Researcher: The target is a winged helix-turn-helix domain-containing protein from Pseudomonadota: MVNTSRDHPNSGAAQRQRLLHRLRKGPATTIELRRDLDILMPAARVHELRHKHGEPIELVWTEAYTDAGRKHRVGLYLLHSGNGAGS

The starting nanobody, numbered sequentially, is: QVQLQESGGGLVQPGGSLRLSCAASGSTSSIQLMGWYRQAPGKQREQVATILNSGSPLYADSVKGRFTISRDNAKNTVYLQMNSLKPEDTAVYYCNAYHQVGPGRFSSSWGQGTQVTVSS

Here is the predicted structure of the unmutated complex.
Amino acid sequence: MVNTSRDHPNSGAAQRQRLLHRLRKGPATTIELRRDLDILMPAARVHELRHKHGEPIELVWTEAYTDAGRKHRVGLYLLHSGNGAGS
Amino acid sequence: QVQLQESGGGLVQPGGSLRLSCAASGSTSSIQLMGWYRQAPGKQREQVATILNSGSPLYADSVKGRFTISRDNAKNTVYLQMNSLKPEDTAVYYCNAYHQVGPGRFSSSWGQGTQVTVSS
């Protein structure tokens, strides 16, 4: 457990790989990334992917219904392709 | 659940145009956004165009200025107008809808795909 963080099953590097792989398959909410991908702080991992790794991830907002029938705002992460060097 | 049916694919020469359609049925009021993805042989599926409920589009850099996504909310249908097609655009194009399946739960639905072939 002391060699590197990326050898750990839930290291930051492992989380970023799972997050990126997931977003290639379509949009995902913060809740989905936490529950399904075991990522405690998805916004931090997205920040790293965007700013340190150059991945074109967007956060967009939509509305969804709660069990009580009330609308609430939900953030969605999207990976859009084609953000290669030189545009 | 949400079902998606693509149409409009085909064979076209470079520089040509095609218009893809994706009709959504089922629980369409649960849809948060829709879009198009494509997958060429030996490549990963990649986002091409997405349209939010607001009507705002998001494009891959490789298709900006050539492709236009639009939506007809009355028909629950999204369109992808593809102009100035290149051989590199050859792929199976998949429609995607991201939708609420329960309180706090969301899922993607995918169409069967429609082949677009751009051949000189």

Modeller: Every structure and effect described here is a computational prediction, not a measurement.

Researcher: Quick sanity check on the binder's G104→D: gain, loss, or wash?

Modeller: A large predicted gain. This CDR3 glycine only grazes the target's I31 and Y65. Aspartate packs against target I31 and T66 and hydrogen-bonds to H72, while its backbone bonds to R35 and Y65. Binder P103 also settles against Y65. A short polar side chain probably anchors a loop that glycine leaves flexible. This variant becomes the template.

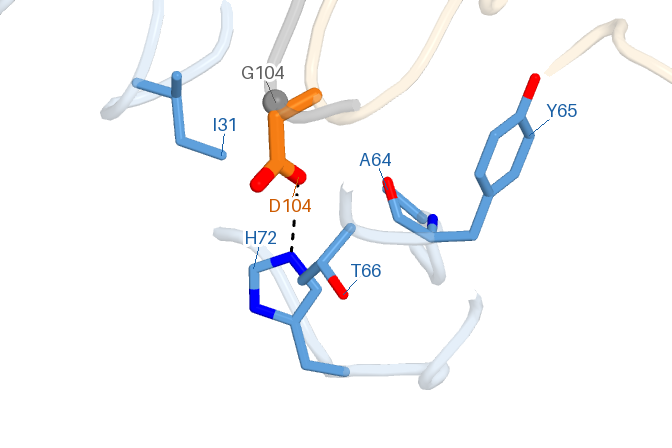
G104→D beside target I31, Y65, T66 and H72, with the old side chain gray, the new one orange and target residues blue. Throughout, dashed lines are the polar contacts of just the one model drawn; the description keeps to bonds found in a majority of the models.

Researcher: If S108→A were made in CDR3, would binding suffer?

Modeller: Yes, predicted binding would suffer. Serine brushes target P27, whereas alanine has no lasting contact, and binder Y98 loses its packing on target A28. The hydroxyl may help position the loop.

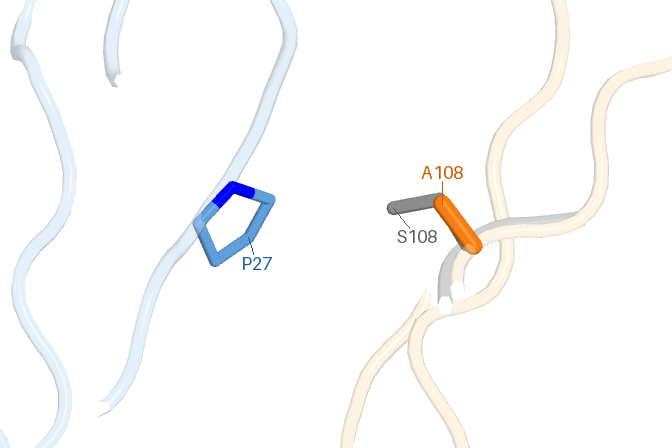
S108→A near target P27.

Researcher: Tell me whether Q32→L in CDR1, with Q100→R and F106→N in CDR3, affects binding.

Modeller: It seems to: predicted binding weakens. Leucine replaces glutamine's packing and side-chain bond to target T62 with a backbone bond. Arginine gives up glutamine's hold on target A64 and Y65. Asparagine touches target E32 but vacates the ring's patch on T29, I31 and A64, and binder Y98 loses T29 too. Lost packing is a plausible cause, though no substitution can be singled out.

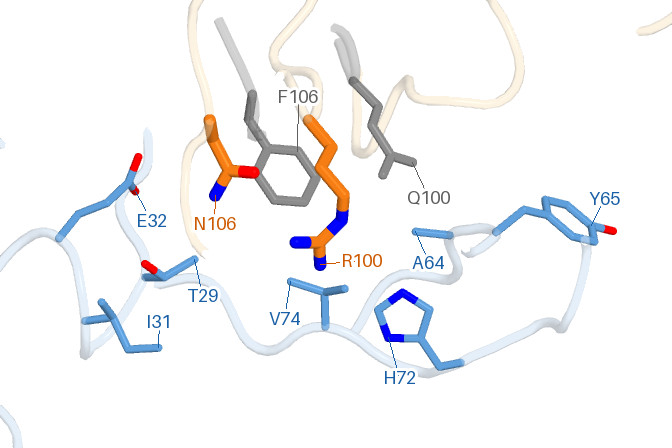
F106→N and Q100→R near target T29, I31, E32, A64 and Y65.

Researcher: I need a binder at least as good as the template. Does G102→V clear that bar?

Modeller: No, it is predicted to fall short. Glycine lightly touches target Y65 and valine makes no steady contact. The binder's neighbouring Q100 and P103 both stop packing on Y65, suggesting that a branched residue distorts this CDR3 turn.

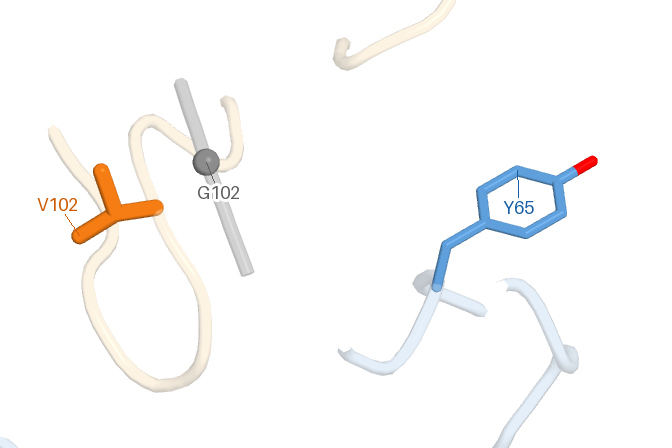
G102→V near target Y65.

Researcher: Describe the binding consequence of L33→T, P103→T and S108→L.

Modeller: None, as modelled. In CDR1, the smaller T33 keeps target P27 but loses L76. Binder T103 trades packing on target Y65 for a hydrogen bond to D67, and L108 reaches target R22, K25 and G26. Binder D104 loses its backbone bond to Y65. Gains and losses may cancel, and the template stays.

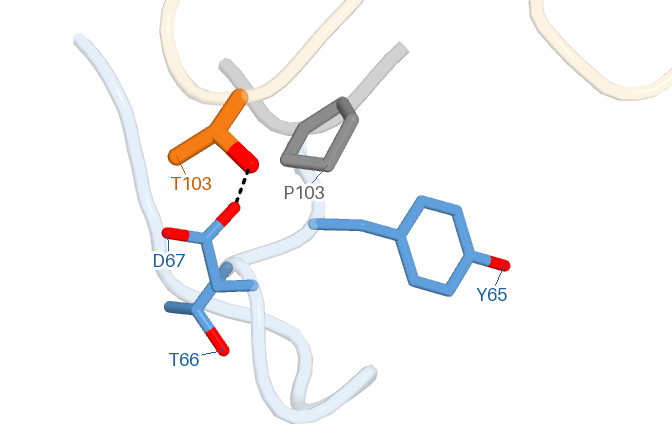
P103→T beside target Y65, T66 and D67.

Researcher: Does combining P103→S, D104→G and S107→K reduce binding?

Modeller: Yes, predicted binding drops sharply. Serine holds target D67 but loses proline's packing on Y65 and T66. Glycine keeps only the backbone bond to target R35, and binder position 107 has no steady contact either way. Removing the aspartate probably contributes, given what adding it does.

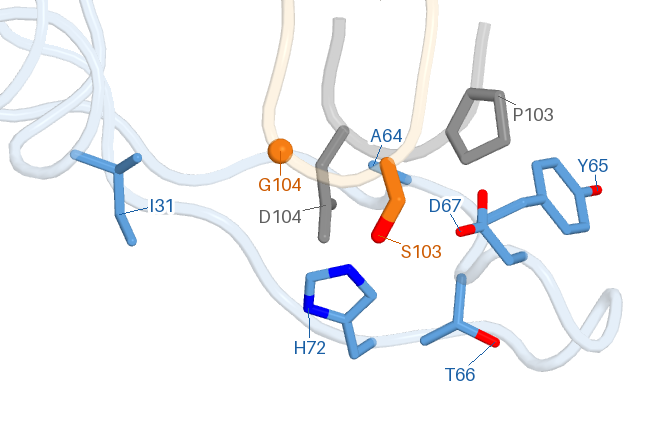
D104→G and P103→S near target I31, Y65, T66, D67 and H72.

Researcher: Quick check on L52→F, Y98→R and P103→E: gain, loss, or wash?

Modeller: A predicted loss. In CDR2, phenylalanine packs on target V60 as leucine does. In CDR3, arginine forms a salt bridge with target E32, but loses tyrosine's contacts with A28, T29 and L76 and sits near the positive R22. Binder E103 bonds to the backbone of target D67 yet brings two negative charges together. Repulsion and lost packing could both matter.

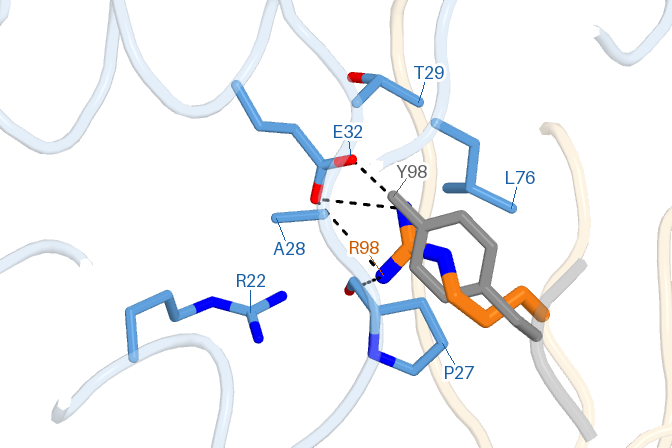
Y98→R among target R22, P27, T29, E32 and L76.

Researcher: If P57→T, Q100→R and R105→G were made, would binding suffer?

Modeller: Yes, severely, according to the prediction. In the template, P57 in CDR2 has no steady contact, Q100 grips target A64 and Y65, and R105 packs on target R35 despite their like charges. The variant cannot be placed reliably on the target, so there are no new contacts to explain the drop.

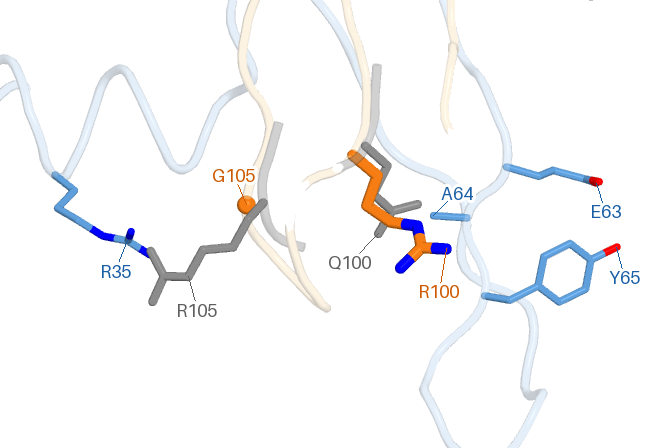
Q100→R and R105→G with target R35, A64 and Y65.

Researcher: Tell me whether L33→G, D104→S and S108→L affect binding.

Modeller: They seem to: predicted binding weakens greatly. Glycine abandons leucine's packing on target P27 and L76. Binder S104 retains the backbone bonds but loses target I31, T66 and H72. Binder L108 again reaches target R22 and K25, which apparently cannot offset stripping two separate patches.

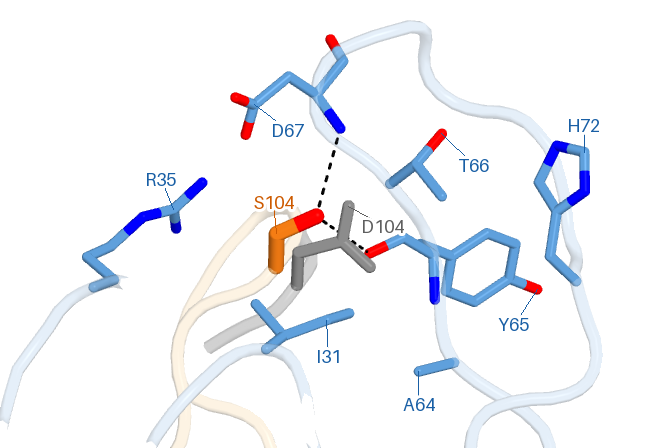
D104→S near target I31, R35, Y65, T66 and H72.

Researcher: Is the T28→V variant at least as good as the template?

Modeller: Yes, it roughly matches it in the prediction. Neither side chain at this CDR1 position touches the target steadily. A distant bond from binder D61 to target N83 disappears with little apparent cost. The template keeps threonine.

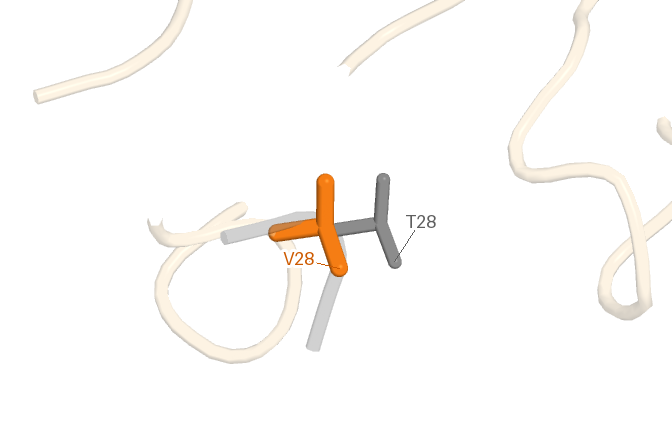
T28→V, with no target residue close enough to draw.

Researcher: What is the consequence of Y98→R, G102→A and D104→N?

Modeller: Decline, as predicted. Arginine again gains the salt bridge to target E32, approaches R22 and sheds much of tyrosine's packing. Alanine loses glycine's light touch on target Y65. Asparagine preserves aspartate's hydrogen bonds, including to target H72, but loses packing on T66 and the negative charge. Their separate effects are unresolved.

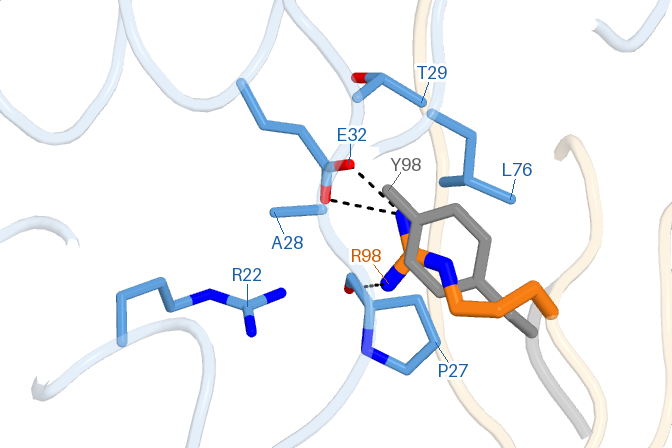
Y98→R beside target R22, P27, T29, E32 and L76.

Researcher: Do Q32→N, P57→L and D104→G together reduce binding?

Modeller: Yes, they are predicted to reduce it. Asparagine still packs on target T62, with its hydrogen bond moved to the backbone of E63. Binder position 57 stays out of contact. Glycine again leaves only the bond to target R35, which is the likeliest cost.

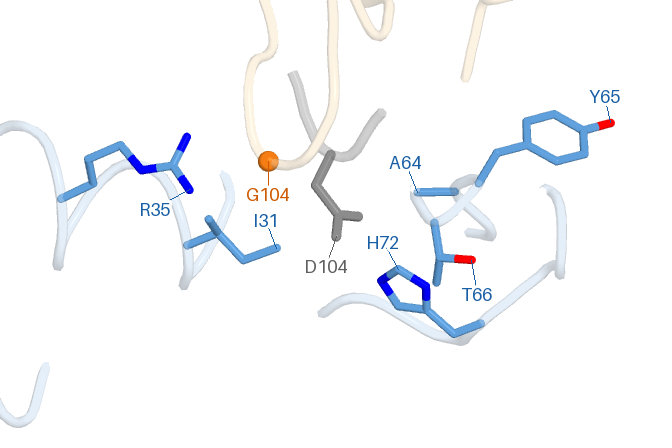
D104→G near target I31, R35, Y65, T66 and H72.

Researcher: Sanity check on Q32→Y, H99→G and V101→T: gain, loss, or wash?

Modeller: A predicted gain. Tyrosine gives up glutamine's bond to target T62, but packs on both T62 and L76 and bonds to the backbone of E63. Its ring may suit this partly hydrophobic strand surface, although binder L33 loses L76. Binder positions 99 and 101 have no steady contact before or after, yet could reshape CDR3, where Y98 and F106 now pack on target E32. The credit belongs to the set, and all three enter the template.

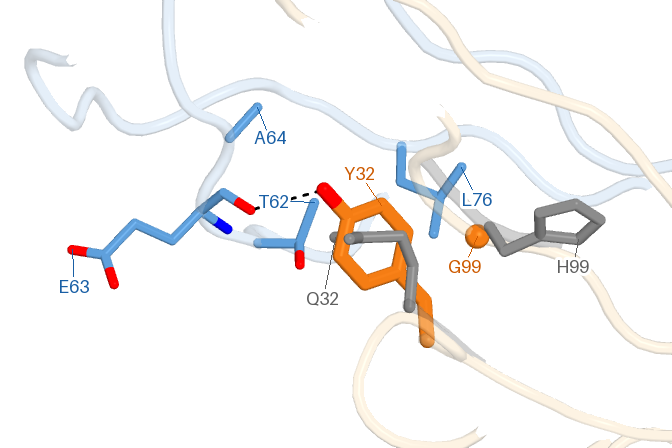
Q32→Y and H99→G with target T62, E63, A64 and L76.

Researcher: Would binding suffer with N96→S, G102→N and P103→N?

Modeller: Yes, the predicted loss is large. Binder positions 96 and 102 lose faint contacts with target P27 and Y65, and binder Y32 slips off target L76. However, N103 keeps proline's packing on target Y65, T66 and D67 and adds a backbone-directed bond to T66. The contacts hardly explain such a drop; the glycine–proline pair may be needed to shape the turn.

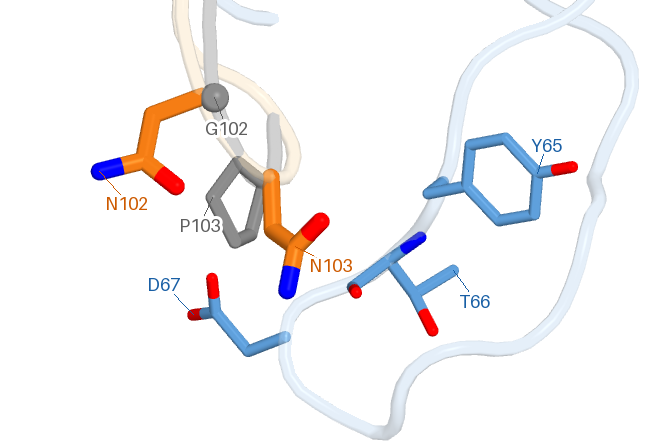
P103→N and G102→N beside target Y65, T66 and D67.

Researcher: Tell me whether D104→S alone affects binding.

Modeller: It seems to: predicted binding weakens. Serine keeps the backbone bonds to target R35 and Y65, but loses the packing on I31 and T66 and the bond to H72. With nothing else changed, this suggests that aspartate's side chain matters in itself, and that serine is too short to replace it.

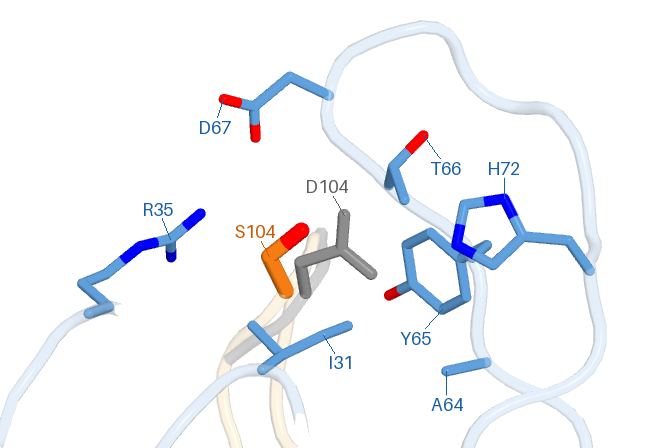
D104→S with target I31, R35, Y65, T66 and H72.

Researcher: Does T28→V with Y32→Q and D104→G at least match the template?

Modeller: No, it is predicted to fall far short. Binder position 28 remains out of contact. Glutamine only skims target T62, E63 and A64, where tyrosine is well seated, and glycine keeps just the bond to target R35. Loosening CDR1 and CDR3 together probably accounts for the size of the loss.

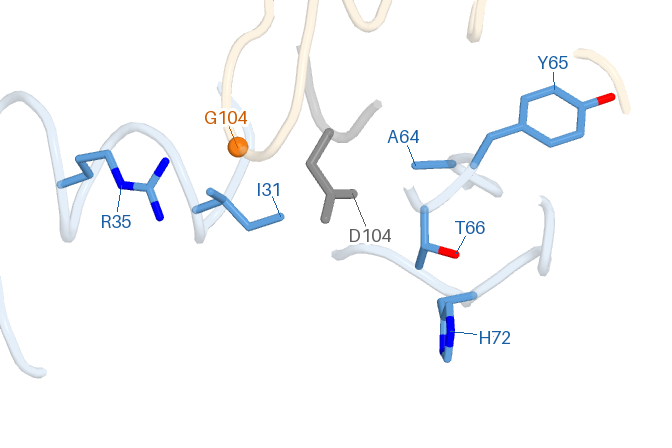
D104→G beside target I31, R35, Y65, T66 and H72.

Researcher: Which design comes out best?

Modeller: The template carrying Q32→Y, H99→G, V101→T and G104→D. Its predicted binding is far better than the start's, with moderate confidence in the interface. Its sequence is: QVQLQESGGGLVQPGGSLRLSCAASGSTSSIYLMGWYRQAPGKQREQVATILNSGSPLYADSVKGRFTISRDNAKNTVYLQMNSLKPEDTAVYYCNAYGQTGPDRFSSSWGQGTQVTVSS

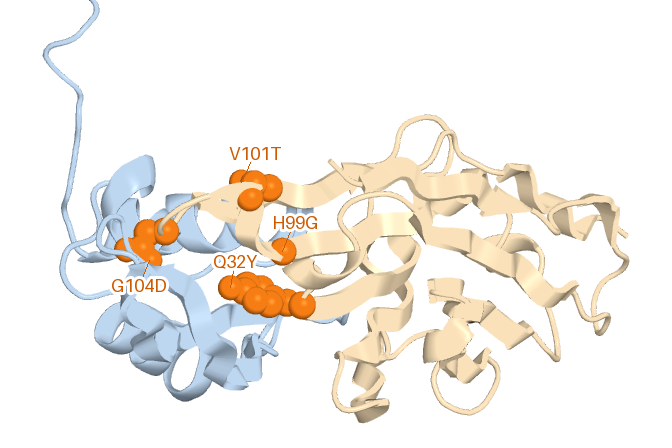
The final complex, target pale blue and binder pale orange, with side chains that differ from the start as orange spheres.

Researcher: What does this target want from a binder?

Modeller: The predictions most clearly favor aspartate at binder position 104, reaching target I31, T66 and H72. Beside it, they favor the G102–P103 turn, with Q100 bonding to the backbone of target Y65.

They also favor aromatic side chains: binder Y98 across target P27, T29, E32 and L76, F106 on T29, I31 and A64, and Y32 on T62 and L76, though each is tested only alongside other substitutions. Binder leucines 33, 52 and 58 add packing, while framework Q47, A60 and D61 hold the target's H80–G82 loop.

They disfavor glycine or serine at binder position 104, valine at 102 and alanine at 108. Every variant with arginine at 98 or 100, or without glycine at 102, also loses ground, so those are changes to avoid, even where a new salt bridge is on offer.